# Nanobody variants against a DUF1318 protein

The target was a DUF1318 domain-containing protein from Enterobacterales.

Target sequence: MKIQLAVILVALSLFSGNGWALTLNEARTQGRVGETLNGYLVALQTDAETQALVSEINKARSASYQQLAESNNIPPDEVAKMAGQKLVARAKPGEYVQGINGKWLRK

Starting nanobody: QLQLVESGGGLVQAGGSMRLSCAASGSVKNYLMGWHRQAPGKQRELVALIDAGLIEYDDSVKGRFTISRDNTKNTVYLQMNSLKVEDTAVYYCARLEMDGLNQVIRWGQGTQVTVSS

Structure prediction before any mutation:
């Protein structure tokens, strides 16, 4: 019983990326995450699944921003701000974004 | 391939005004457009961004500069008022684009702005 439950939980973790895991689009729609003007996603809920998604997305974004910054000889934080403005501007109704004053807004 | 051509730069007295234009060979609608500037020996720095209805300015230019665009003419503008000697730089128009999995920035060739005291 306990060993089988542990195997099931490990198997579910291994399949998280196969359509059972929270996607970025689902998290946005459900209000679990928000976009910031600095280009990074923030968890708006404290559950482990939301925090894992945010960590994974921000790691990938950080790598992409660094590469674009190097290719253009501009600071990485300025690339992140460009991406953040695009993400905030393109957010759909009902999604959360951080406003210029740092406060959260629901589009 | 997209071309961005800046114009309107030149010499201006401190306290004066100048309007830069960026003519794009393609659409500026639905793209993040921006102005950056580079003074000699410095990195290129952000001045202003516009995407849809969202506009951002660097703190050093807030209240003095205004970014705008005309989607029918595929042109982006930077109105610069109350110019300071520290605004002297080459000004570049930029469009943020998607290129497969990575974003790409397309730059214009730049227009020199020189502010004399």
């Amino acid at each position: 019983m306990k060993i089988q439950l542990a195997v099931i939980l490990v198997a579910l973790s291994l399949f998280s990326g196969n359509g059972w895991a929270l996607t970025l689009n689902e998290a946005r729609t459900q209000g679990r995450v928000g976009e910031t003007l600095n280009g990074y996603l923030v968890a708006l809920q404290t559950d482990a699944e939301t925090q894992a998604l945010v960590s994974e997305i921000n790691k990938a974004r950080s790598a992409s921003y660094q590469q674009l910054a190097e290719s253009n000889n501009i600071p990485p934080d300025e690339v992140a701000k460009m991406a953040g403005q695009k993400l905030v501007a393109r957010a759909k109704p009902g999604e959360y974004v951080q406003g210029i004053n740092g406060k959260w807004l629901r589009k | 391939q997209l071309q961005l051509v800046e114009s309107g730069g030149g010499l201006v007295q401190a306290g004066g005004s100048m309007r830069l234009s960026c003519a794009a060979s393609g659409s500026v609608k639905n793209y993040l457009m921006g102005w950056h500037r580079q003074a000699p020996g410095k990195q290129r720095e952000l001045v202003a961004l516009i995407d849809a209805g969202l506009i951002e300015y660097d703190d050093s230019v807030k209240g003095r500069f205004t970014i705008s665009r005309d989607n029918t003419k595929n042109t982006v503008y930077l109105q610069m008022n109350s110019l300071k000697v520290e605004d002297t730089a080459v000004y570049y128009c930029a469009r943020l684009e998607m290129d497969g999995l990575n974003q790409v920035i397309r730059w214009g060739q730049g227009t020199q702005v020189t502010v004399s005291s």

Every structure and binding outcome here is a computed prediction rather than a measurement.

## 1. Y31F+L32F

Y31F+L32F, in CDR1, ranked worse than the starting design, which remained the current lead. Binder Y31 had only grazed target R90, while L32 lay against target M82, Q85 and K86. With both phenylalanines, the nanobody could not be placed reliably. A ring at position 32 may have crowded the helix, but the two edits were not separated.

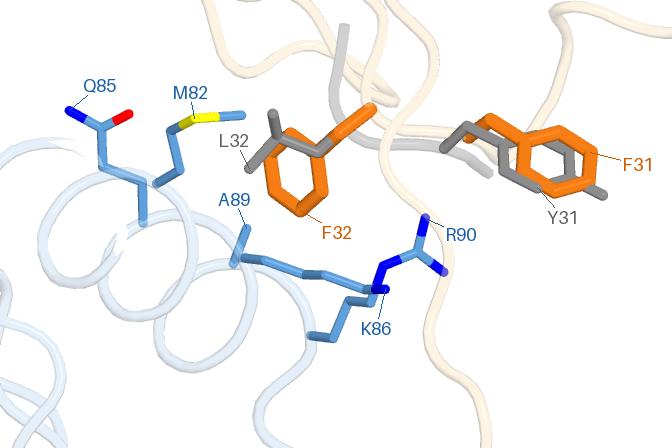
Y31F+L32F, with old side chains in gray, new ones in orange, and target M82, Q85, K86, A89 and R90 in blue. Here and below, any dashes link polar atoms that lie close in one sampled model; some don't hold up in repeat predictions, and the text doesn't count them.

## 2. N30T

N30T left the ranking about the same and was not kept. This CDR1 position hydrogen-bonded to target R90 through its backbone both before and after, which probably explains why the side chain mattered little.

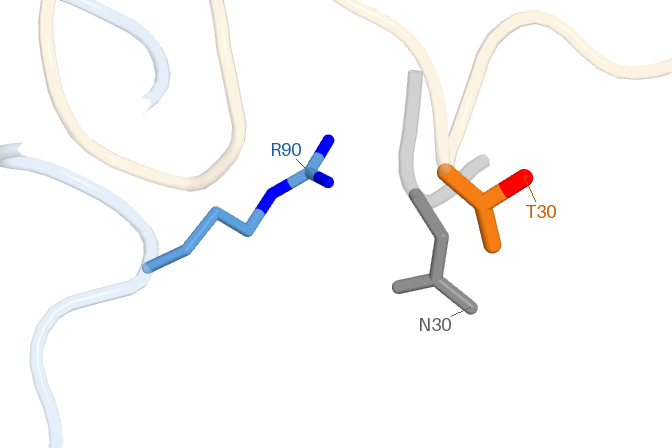
N30T beside target R90.

## 3. L49A

The L49A candidate ranked worse and was dropped. The CDR2 leucine had rested on target M82 and Q85, with a backbone hydrogen bond to Q85. Alanine gave no dependable binding arrangement. It can make the same backbone bond, so the missing hydrophobic bulk was the likelier cause.

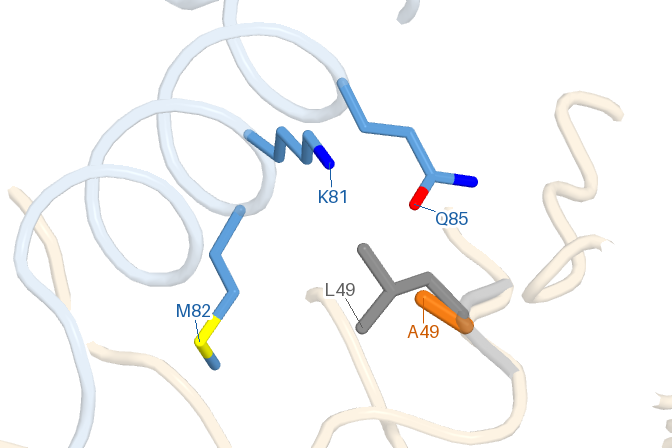
L49A laid onto the earlier design's pose, with target K81, M82 and Q85.

## 4. I55K

With I55K in CDR2, the ranking was essentially unchanged, and the current lead stood. Isoleucine had brushed target Q85 and I100, and lysine brushed only Q85. A position this peripheral could presumably leave a new charge in solvent.

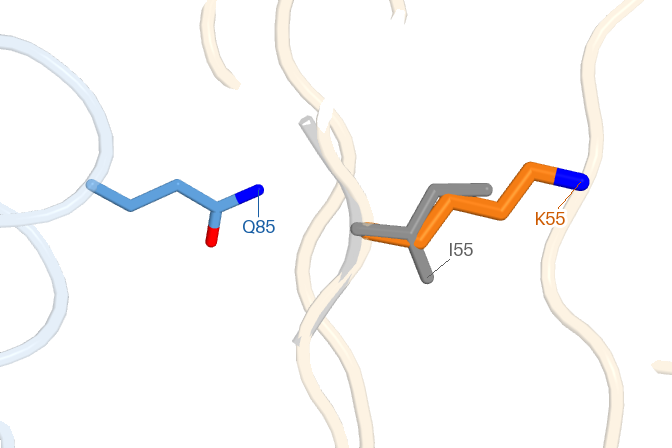
I55K near target Q85, with the old binder laid onto the new pose.

## 5. L54G

L54G ranked worse, so leucine stayed. This CDR2 residue had covered target Q85, V88 and A89 while its backbone hydrogen-bonded to Q85. With glycine, the position of the nanobody became uncertain. The edit probably uncovered the small nonpolar patch and may also have loosened the loop.

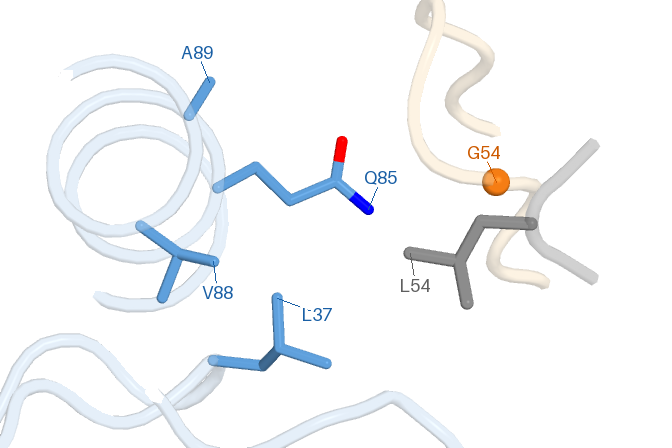
L54G with target L37, Q85, V88 and A89.

## 6. N30H

N30H ranked about level with the current lead and was set aside. Histidine retained the backbone hydrogen bond to target R90, as threonine had. Three different side chains behaving alike suggested that the main chain did the work here.

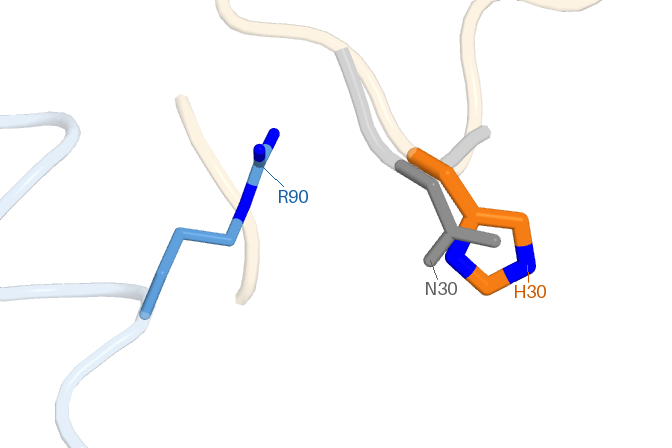
N30H beside target R90.

## 7. L54Y

The candidate carrying L54Y ranked worse and was discarded. Where leucine had fitted against target Q85, V88 and A89, tyrosine yielded no credible complex. Taken with glycine, this suggested a patch suited to a medium-sized aliphatic side chain, for which a broad, rigid ring was a poor substitute.

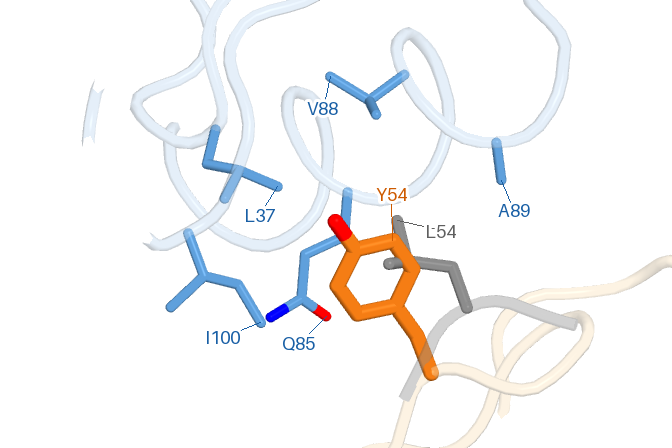
L54Y with target L37, Q85, V88, A89 and I100.

## 8. L96V

In CDR3, L96V ranked worse and was not carried forward. Binder L96 had leaned on target M82, and the valine variant could not be positioned with confidence. Valine is shorter and branches closer to the backbone, so it may have failed to reach the methionine.

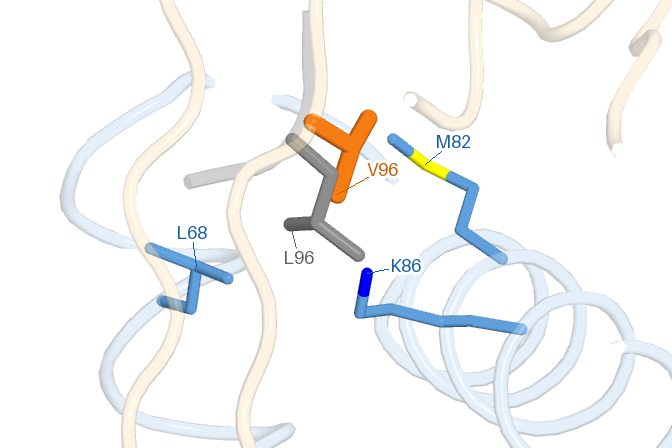
L96V with target L68, M82 and K86.

## 9. E56Q

E56Q ranked better and became the current lead. The CDR2 glutamate had lain against target L37 and Q85; glutamine kept both contacts and added a hydrogen bond to Q85. An amide can donate as well as accept hydrogen bonds, and it is easier than a carboxylate to tuck beside a leucine. Either property could have helped.

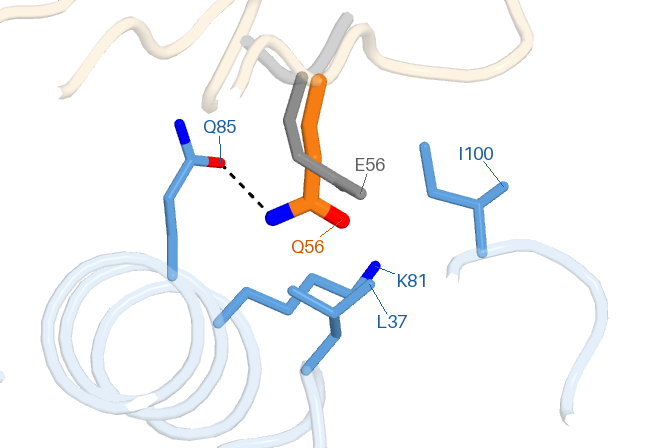
E56Q with target L37, K81, Q85 and I100.

## 10. L32N

Adding L32N gave a candidate that ranked better, and it joined E56Q in the current lead. Leucine's packing against target M82, Q85 and K86 gave way to a hydrogen bond from asparagine to the M82 backbone. A compact polar group engaging the helix directly apparently suited this spot more than nonpolar contact did.

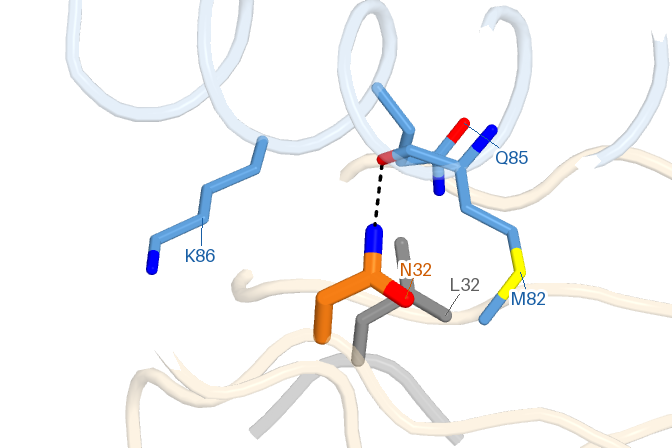
L32N with target M82, Q85 and K86.

## 11. I105D

I105D ranked worse than the current lead and was rejected. The CDR3 isoleucine had nestled among target L68, N72 and M82. Aspartate made no consistent contact, and the nanobody sat differently on the target. The cost of burying a charge against leucine and methionine was a likely reason.

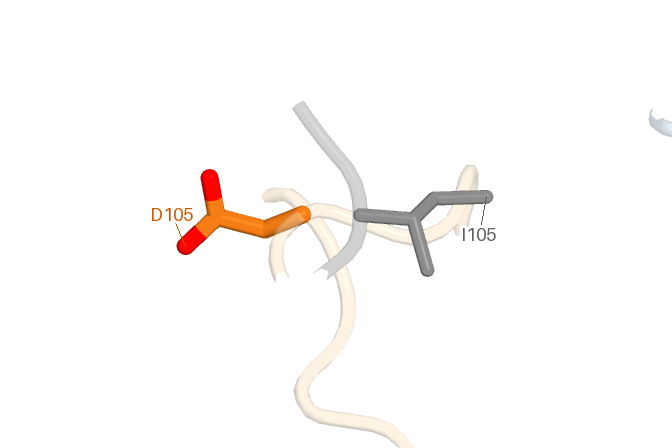
I105D, with the old binder laid onto the new pose and no target residue close enough to draw.

## 12. L96F

L96F ranked far better and entered the current lead alongside L32N and E56Q. Leucine had contacted target M82, whereas phenylalanine reached both M82 and A83. Aromatic rings pair well with methionine, and the small alanine plausibly left room for one.

Contacts shifted elsewhere too. The backbone hydrogen bond from binder N30 moved from target R90 to K86, and binder D51 lost its salt bridge to R90. Binder N32 gained contact with target Q85, as did binder M98 with target L87. The benefit may therefore have included a wider resettling of the loops.

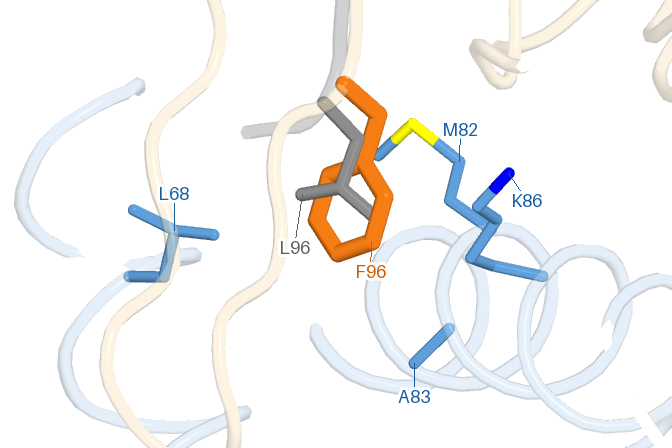
L96F with target L68, M82, A83 and K86.

## 13. F96Y

F96Y ranked far worse, and phenylalanine was retained. One added hydroxyl turned a fit against target M82 and A83 into a complex with no trustworthy geometry. The ring tip probably occupied a snug, nonpolar space that offered a hydroxyl neither room nor a partner.

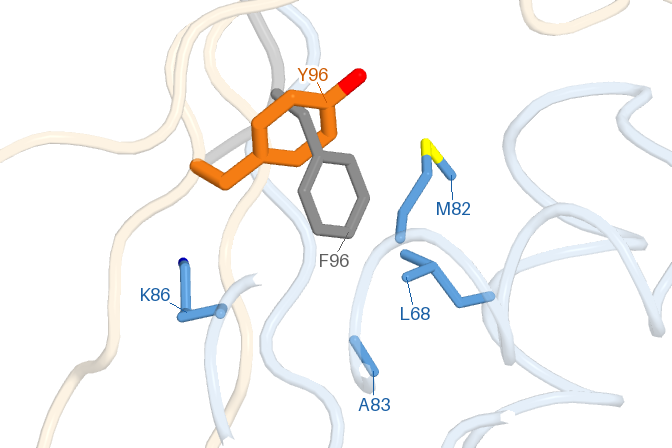
F96Y with target L68, M82, A83 and K86.

## 14. Q56S

Q56S made little difference to the ranking, so the current lead kept glutamine. Serine preserved the hydrogen bond to target Q85 but gave up the packing against L37 and Q85, and binder N32 also lost contact with Q85. A neutral hydrogen-bonding group thus seemed more important at position 56 than side-chain length.

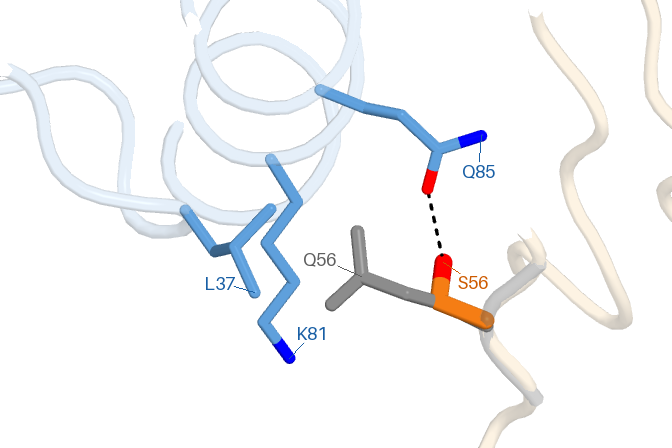
Q56S with target L37, K81 and Q85.

## 15. Q103V+I105L

The CDR3 pair Q103V+I105L ranked better, and both edits were carried forward. Binder Q103 had hydrogen-bonded to target S64 and rested on Y65; valine instead lay against S64 and L68. Leucine at 105 kept isoleucine's target partners, L68, N72 and M82.

Binder F96 now also reached target L68, while binder N32 and M98 lost their packing against target Q85 and K86, respectively. Fuller hydrophobic enclosure of L68 may have outweighed those losses, though neither edit was tested alone.

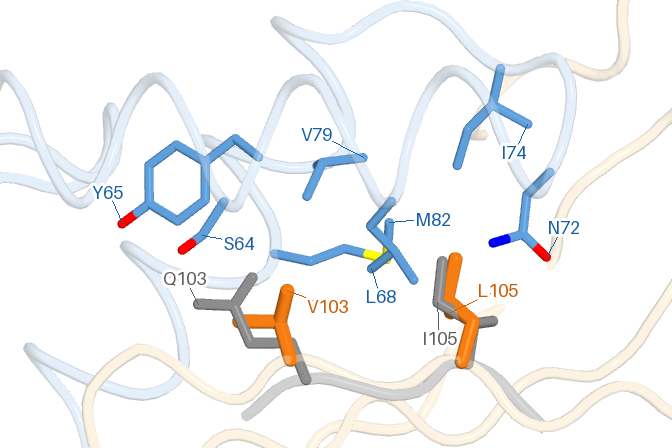
Q103V+I105L with target S64, Y65, L68, N72, I74, V79 and M82.

## 16. L105D

With L105D, the candidate ranked far worse, leaving the current lead in place. Leucine had bridged target L68, N72 and M82, and no reliable placement emerged with aspartate. As with I105D, this largely hydrophobic site appeared unable to accommodate a carboxylate.

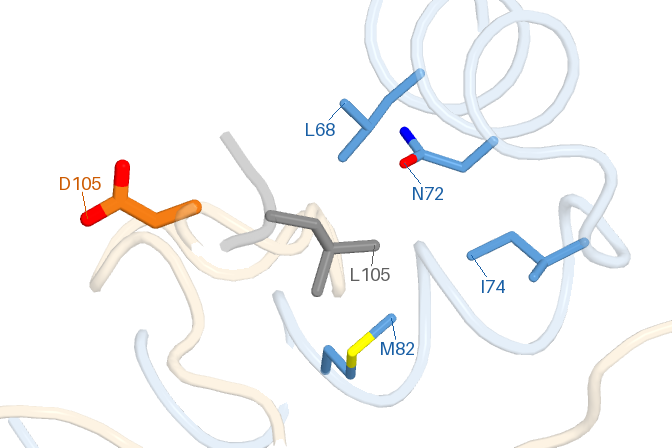
L105D laid onto the earlier design's pose, with target L68, N72, I74 and M82.

## The final design and what the target wants

The best design overall was candidate 15, carrying L32N+E56Q+L96F+Q103V+I105L. It ranked far better than the start, and its interface was predicted with confidence.

Final sequence: QLQLVESGGGLVQAGGSMRLSCAASGSVKNYNMGWHRQAPGKQRELVALIDAGLIQYDDSVKGRFTISRDNTKNTVYLQMNSLKVEDTAVYYCARFEMDGLNVVLRWGQGTQVTVSS

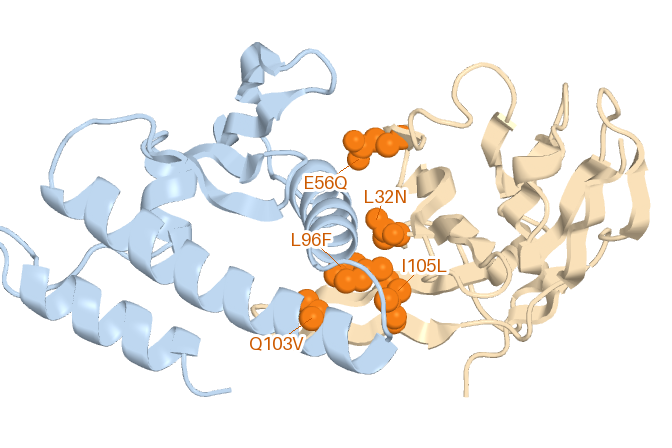
The whole final complex, with the target in pale blue, the binder in pale orange and side chains that differ from the start as orange spheres.

The predictions favored hydrophobic cover over the helical surface around target L68, M82 and A83. That meant phenylalanine at binder position 96 and an aliphatic residue at 105, with V103 and L105 favored as a pair. Leucines at binder 49 and 54 extended the cover to target Q85 and V88. Unedited framework residues contributed contacts too, including H36 with target M82, L46 with E78, and W107 with N72 and I74.

Beside this core, the predictions favored neutral hydrogen-bonding side chains: asparagine at binder 32 for the target M82 backbone, and glutamine or serine at 56 for target Q85. Binder positions 30 and 55 tolerated the edits tried. The predictions argued against trimming the side chains at binder 49, 54 or 96, placing tyrosine at 54 or 96, pairing phenylalanines at 31 and 32, and putting aspartate at 105.